Mutations in a nanobody against a DjlA N-terminal domain-containing protein

The target is a co-chaperone DjlA N-terminal domain-containing protein from Robiginitomaculum sp., possibly one domain of the full protein. The site is mostly helical, with glutamates and aspartates interspersed among leucines, alanines and a loop tyrosine.

Target sequence: MQMFDRLRRLFVPASKLDPANDRNDARVCSIALLVEAALSDGIYADIEQEKILDVIEQSFELKGEAAALLLDQAEERAEMAVDHYSFTRSIKKYMPKAERIGLIGHLWDVTFADGEESPFEDAFIRRVAALLAVTDHERAEAKRAAQSRSDTP

Starting nanobody: DVQLVESGGGLVNPGGSLRLSCAASGRTTLVRIMGWFRQAPGKEREFVVAISVSGRTEDAVSLEGRFTISRDNAKNTVYLQINSLRPEDTAVYYCASIRFRRGADWSDEDNVAYWGQGTLVTVSS

The predicted pose of the binder on its target:
């Protein structure tokens, strides 16, 4: 009599049964890390918010309301989190390494948006890279690529 | 830069209803949390209600559910339905765009990025 278990699953919201939901969770966690990088003093600047929206548009091909909804979800997730470890677990589980390296580059894109690099931001990104199993070489290349994007209008 | 323009204020009898609107223009991608504050004569401005892009709401407990916010994301517009109006609801109602902040309290005016000019609601006694 396992029919009832199958019927119970039919009444679970479609978002929980959709494989795209797991990819969307990793997207939310990825953007939550970008928000955390920007929130060094608890409030992030408009230019950092715009950069995060640019990353959403470029990396996930979302625009307008859809990008705003994803950012809203990421901000909510960042507010609820007690540490960054929960974000990196989801990302590592569902994102290929190439995309995780790309995310490290995007953390640098957000950091460079206000024109300042600090030892705190560098230490944060190194810790995130370690948790995502991104090597020192891959992190360095991602930083150089991000610097090149920042230098090119 | 973002501009917020309120409309729908006016004079109303006790027990009546009003619907306020606030339209955002300019860099509307920066407008995610929108809400309403009000300032009665001789009092401090106070939080009324706010709504996120996804439709999550937060309201002042003291308002007893008489204030309902809704949002049309396509028009970058929020609406405030005020029911069962009382003389103590007389105030200037301000539309607000609220920044995300860690541990955010949407009722904290320090988190407001942009204000409207306000619209007056007068409830006759």
């Amino acid at each position: 009599m396992q029919m009832f278990d199958r019927l119970r699953r039919l009444f679970v919201p479609a978002s929980k049964l959709d494989p795209a939901n797991d990819r969307n969770d990793a997207r939310v966690c990825s953007i939550a890390l970008l928000v955390e990088a920007a929130l060094s003093d608890g409030i992030y600047a408009d230019i950092e918010q715009e950069k995060i929206l640019d990353v959403i548009e470029q990396s996930f091909e979302l625009k307008g309301e859809a990008a705003a909804l994803l950012l809203d979800q990421a901000e909510e997730r960042a507010e609820m989190a007690v540490d960054h470890y929960s974000f990196t677990r989801s990302i590592k589980k569902y994102m290929p390494k190439a995309e995780r390296i790309g995310l490290i580059g995007h953390l640098w894109d957000v950091t460079f948006a206000d024109g300042e690099e600090s030892p705190f931001e560098d230490a944060f990104i190194r810790r995130v890279a370690a948790l995502l199993a991104v090597t020192d070489h891959e992190r360095a290349e991602a930083k150089r690529a991000a610097q090149s994007r920042s230098d090119t209008p | 830069d973002v501009q917020l323009v309120e409309s729908g204020g006016g004079l109303v009898n006790p027990g009546g209803s009003l619907r306020l609107s606030c339209a955002a223009s300019g860099r509307t991608t920066l407008v995610r949390i929108m809400g309403w504050f009000r300032q009665a004569p001789g009092k401090e401005r106070e939080f009324v209600v706010a709504i996120s892009v996804s439709g999550r709401t937060e309201d002042a407990v003291s308002l007893e559910g008489r204030f309902t916010i809704s949002r049309d994301n396509a028009k970058n517009t929020v609406y405030l339905q005020i029911n069962s109006l009382r003389p103590e609801d007389t105030a200037v109602y301000y539309c607000a765009s609220i920044r995300f902040r860690r541990g955010a309290d949407w009722s904290d005016e320090d988190n407001v990025a942009y204000w409207g000019q306000g619209t007056l609601v007068t409830v006759s006694s």

Numbering is sequential along each chain, with no antibody scheme applied. All structures and effects reported here are computed predictions, not measurements.

1. The first variant combined Arg32Leu in CDR1 with Ser54Asp in CDR2. Arg32 had packed against the target's Gln49 and Leu71 and formed a salt bridge with its Glu75, while Ser54 hydrogen-bonded to its Asp72. Predicted affinity was far lower than at the start, and no reliable binding mode emerged. Losing a salt bridge and placing an acid beside an acid could both have contributed.

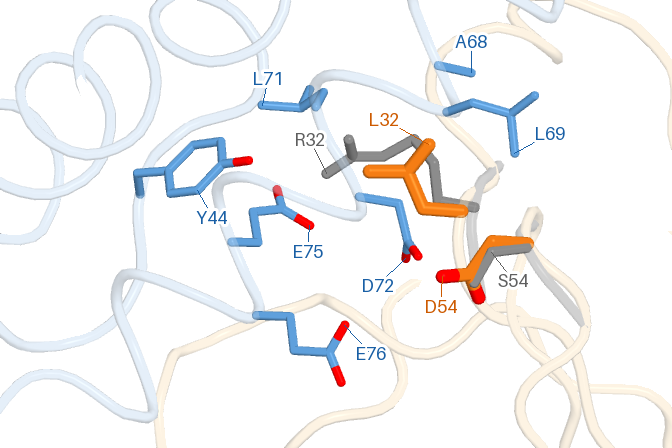
Arg32Leu and Ser54Asp laid onto the earlier pose near the target's Leu71, Asp72 and Glu75, with old side chains gray, new ones orange and target residues blue. These views use one predicted model apiece and draw its polar contacts as dashes; the discussion ignores those that don't recur across predictions.

2. Arg27Leu replaced a CDR1 arginine that paired with the target's Glu50. Predicted affinity was essentially unchanged, so the starting design remained the running best. Leu27 made no stable contact, and the binder's Leu30 traded the target's Asp46 for Ala68. This salt bridge appeared dispensable.

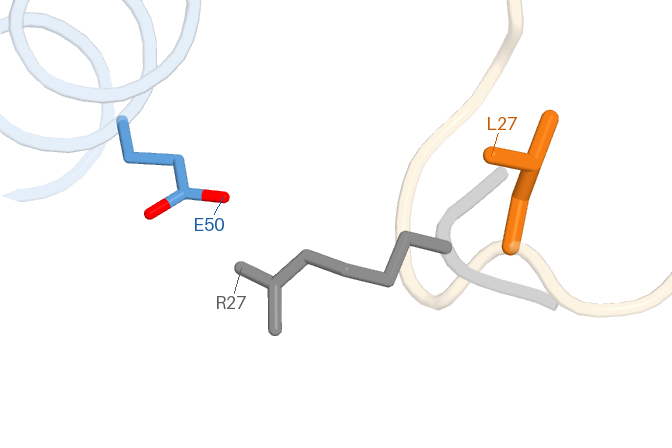
Arg27Leu beside the target's Glu50.

3. Ser52Thr and Ser54Gly were made together in CDR2, where Ser52 grazed the target's Asp72 and Ser54 hydrogen-bonded to it. The variant was predicted to bind more tightly and became the running best. Thr52 still only brushed Asp72, while Gly54 bonded to it through the backbone. Glycine may have eased the loop's approach, but the two mutations were not tested separately.

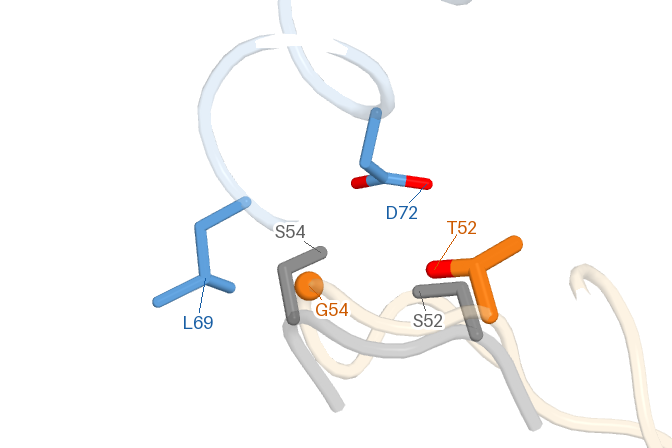
Ser52Thr and Ser54Gly with the target's Leu69 and Asp72.

4. Arg102Trp changed a CDR3 residue that formed a salt bridge with the target's Glu36 and lay against its Leu39. Predicted affinity decreased. Trp102 packed against the target's Leu39, Tyr44 and Glu79, but the nanobody shifted and CDR2 lost contacts with the target's Leu69, Asp72 and Glu79. Aromatic packing apparently could not replace the charge pair.

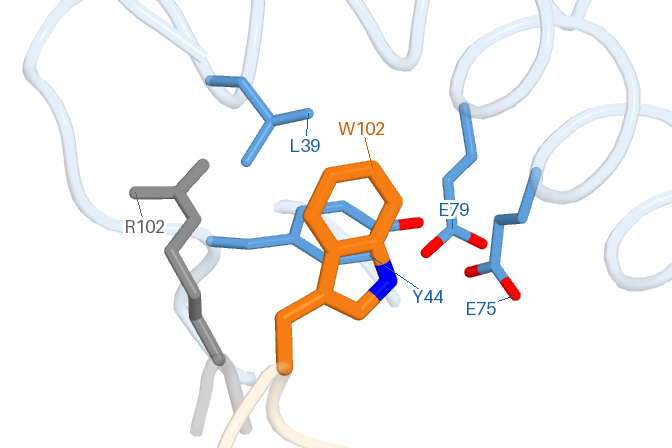
Arg102Trp near the target's Leu39, Tyr44 and Glu79, with the old binder laid onto the new pose.

5. Ala104Leu enlarged a CDR3 residue with no stable target contact. This variant was expected to be a stronger binder, and the mutation was carried forward. Leu104 did not engage the target either, so the contacts left the gain unexplained.

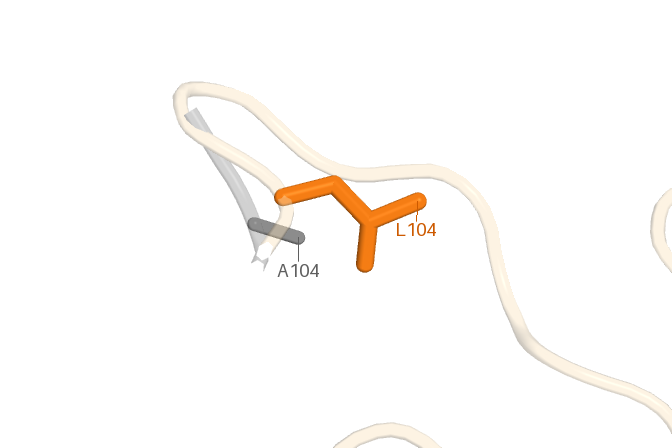
Ala104Leu, with no target residue close enough to draw.

6. Arg102Ser put a small polar residue in place of the arginine paired with the target's Glu36. Predicted affinity fell steeply, and the complex could not be modelled with confidence. Serine probably lacked both the reach and the charge to hold that glutamate.

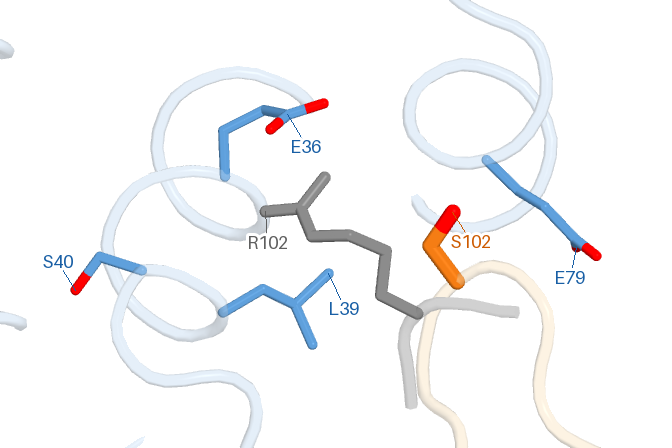
Arg102Ser with the target's Glu36, Leu39, Ser40 and Glu79.

7. Leu30Lys in CDR1 was paired with Arg99Phe in CDR3. Leu30 had rested against the target's Asp46 and Glu50, and Arg99 formed a salt bridge with the same Asp46. The variant was predicted to bind much more weakly, with no dependable placement on the target. Lost leucine packing, the lost salt bridge or both may have been responsible.

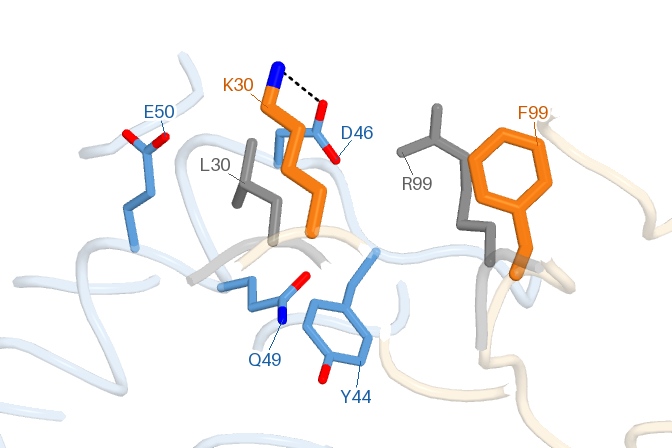
Leu30Lys and Arg99Phe near the target's Tyr44, Asp46, Gln49 and Glu50.

8. Arg99Tyr changed only the arginine paired with the target's Asp46. Predicted affinity was lower than for the running best. Tyr99 made no lasting contact, suggesting that a neutral ring, even with a hydroxyl, was a poor substitute for a positive charge here.

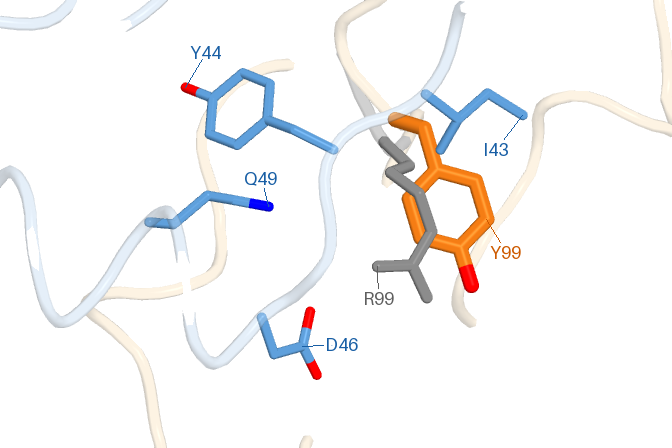
Arg99Tyr with the target's Ile43, Tyr44, Asp46 and Gln49.

9. Val53Trp enlarged a CDR2 residue seated against the target's Ala68, Leu69 and Asp72. The result was expected to be a weaker binder. Trp53 kept Ala68 and Leu69 but exchanged Asp72 for the target's Glu65, with which the binder's framework Asn73 lost both its hydrogen bond and its packing. The indole may have crowded out Asn73, outweighing new packing by the binder's Arg32 and Phe100.

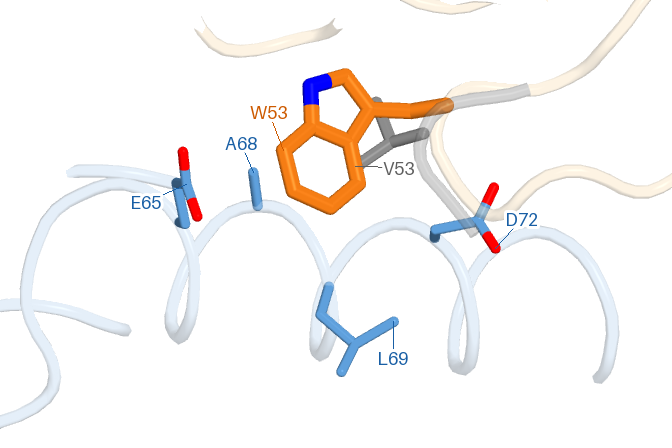
Val53Trp against the target's Glu65, Ala68, Leu69 and Asp72.

10. Tyr114Arg replaced a CDR3 tyrosine that hydrogen-bonded to the target's Asp46. Predicted affinity stayed about level, and the mutation was not kept. Arg114 formed a salt bridge with Asp46, perhaps adding little because the binder's Arg99 already supplied a countercharge.

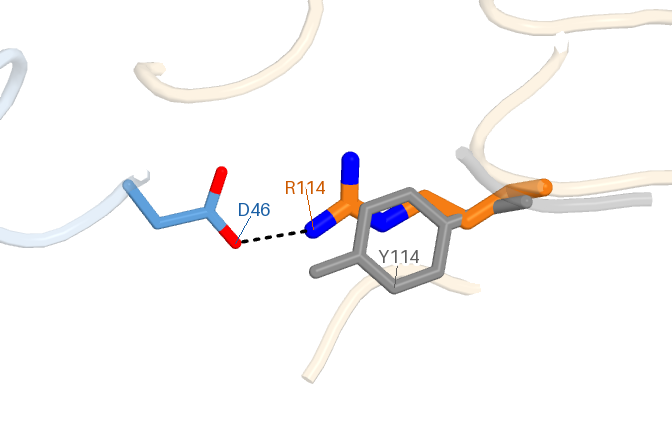
Tyr114Arg beside the target's Asp46.

11. Arg56Gly removed a CDR2 side chain that formed a salt bridge with the target's Glu76. Predicted affinity decreased. Gly56 had no stable contact, and the binder's Val53 came away from the target's Asp72. A new backbone hydrogen bond from the binder's Gly103 to the target's Glu79 seemingly did not compensate for the missing charge.

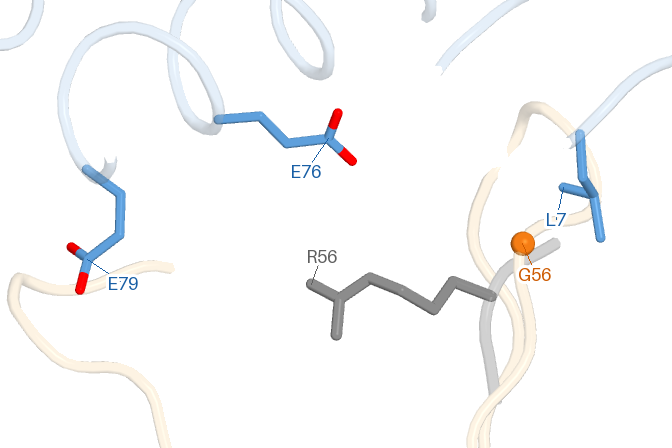
Arg56Gly with the target's Leu7, Glu76 and Glu79.

12. Val53Phe placed a phenyl ring where valine met the target's Ala68, Leu69 and Asp72. The variant was predicted to bind about as tightly as the running best and was set aside. Phe53 retained all three contacts and added the target's Glu65, although the binder's Asn73 lost its hydrogen bond there. The extra packing may have offset that loss.

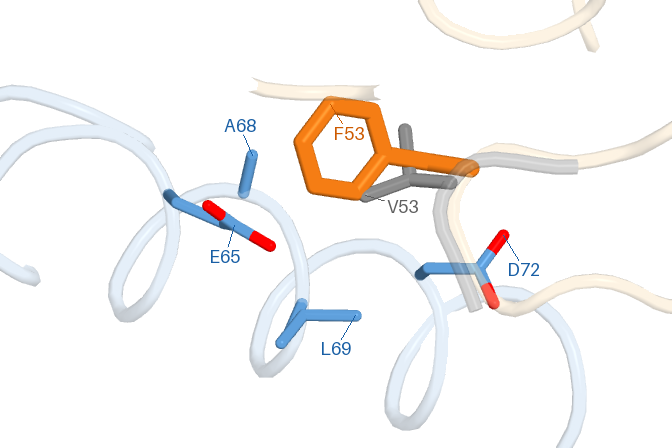
Val53Phe against the target's Glu65, Ala68, Leu69 and Asp72.

13. Val31Ala shortened a CDR1 residue that had no stable target contact. Predicted affinity was much higher, making this variant the running best. Ala31 did not engage the target, but its neighbors gained packing: Thr29 on the target's Gly64, Leu30 on its Gln49 and Arg32 on its Ala68. The smaller side chain probably let CDR1 settle closer to the surface.

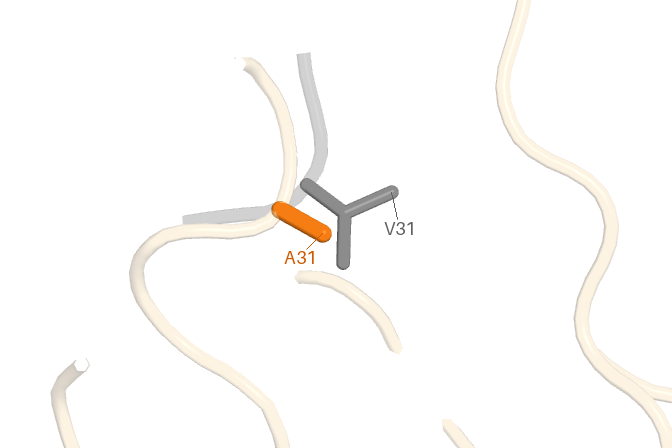
Val31Ala, with no target residue near enough to show.

14. Arg102Pro altered the CDR3 arginine that now both paired with the target's Glu36 and hydrogen-bonded to the backbone of its Ala78. The variant was expected to be a far weaker binder, and its position on the target was uncertain. Proline could supply neither interaction and may also have distorted the loop.

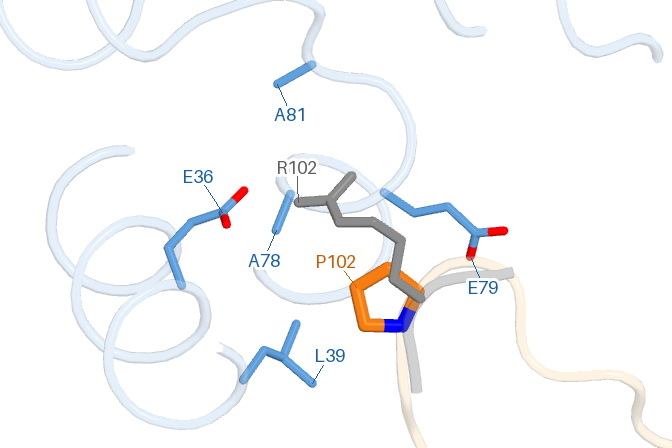
Arg102Pro laid onto the earlier pose near the target's Glu36, Leu39 and Ala78.

15. Arg102Leu put an aliphatic side chain in place of those same links to the target's Glu36 and Ala78. Predicted affinity dropped sharply. Leu102 packed against the target's Leu39 and Glu79, and the binder's Arg56 gained a salt bridge with Glu79. As with tryptophan, packing seemed unable to stand in for arginine's polar contacts.

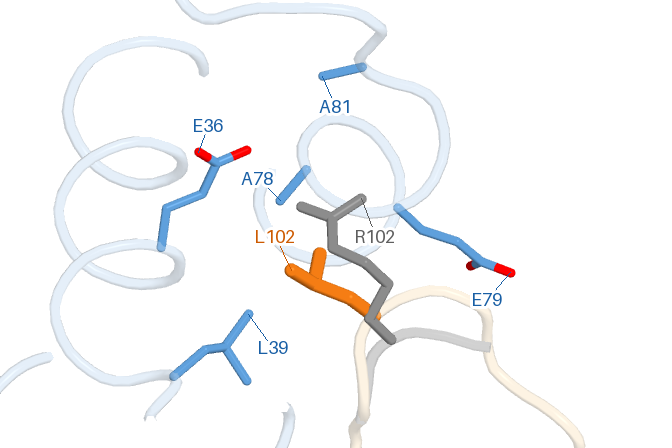
Arg102Leu with the target's Glu36, Leu39, Ala78 and Glu79.

16. Val53Ile added one carbon to the residue lying on the target's Ala68, Leu69 and Asp72. Predicted affinity hardly moved, and valine was retained. Ile53 made the same contacts, consistent with room for modest growth. The binder's Thr29 moved from the target's Leu53 to Ala68, and its Arg56 stopped packing against the target's Glu76.

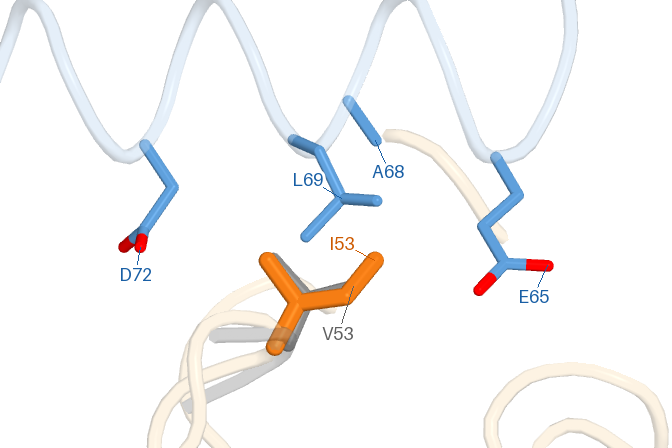
Val53Ile against the target's Glu65, Ala68, Leu69 and Asp72.

The best design overall was variant 13, carrying Val31Ala, Ser52Thr, Ser54Gly and Ala104Leu. Its interface was modelled with confidence, and its predicted affinity was far higher than at the start.

Final nanobody: DVQLVESGGGLVNPGGSLRLSCAASGRTTLARIMGWFRQAPGKEREFVVAITVGGRTEDAVSLEGRFTISRDNAKNTVYLQINSLRPEDTAVYYCASIRFRRGLDWSDEDNVAYWGQGTLVTVSS

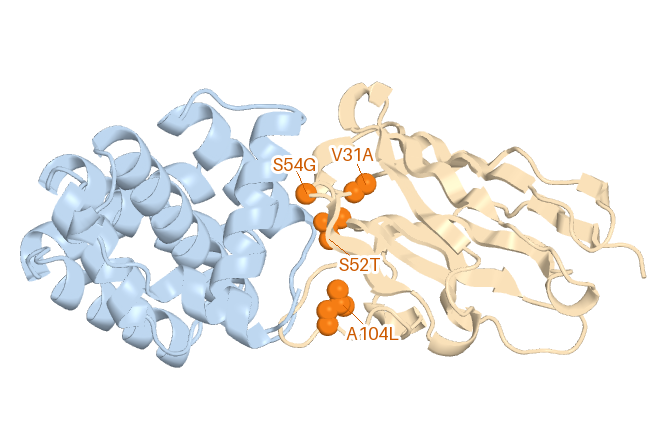
The final complex, with the target pale blue, the binder pale orange and side chains differing from the start as orange spheres.

The predictions favored arginines facing particular acids on this target. The binder's Arg102, at the target's Glu36 and Ala78, tolerated none of the replacements tried. Arg99 at the target's Asp46 and Arg56 at its Glu76 also mattered, whereas Arg27 was expendable and an arginine at 114 added nothing. The binder's Arg32, at the target's Glu75, and its Leu30 were changed only in double mutants, but both are sensible to keep. So is its untested Phe100, which packed against the target's Leu39, Tyr44, Glu75 and Glu79.

Binder position 53 suited a hydrophobic side chain over the target's Ala68 and Leu69, with valine, isoleucine and phenylalanine about equal. The predictions also favored alanine at 31, leucine at 104, and threonine at 52 together with glycine at 54. They argued against neutralizing the three key arginines, against tryptophan at 53 and, more tentatively, against an acid facing the target's Asp72.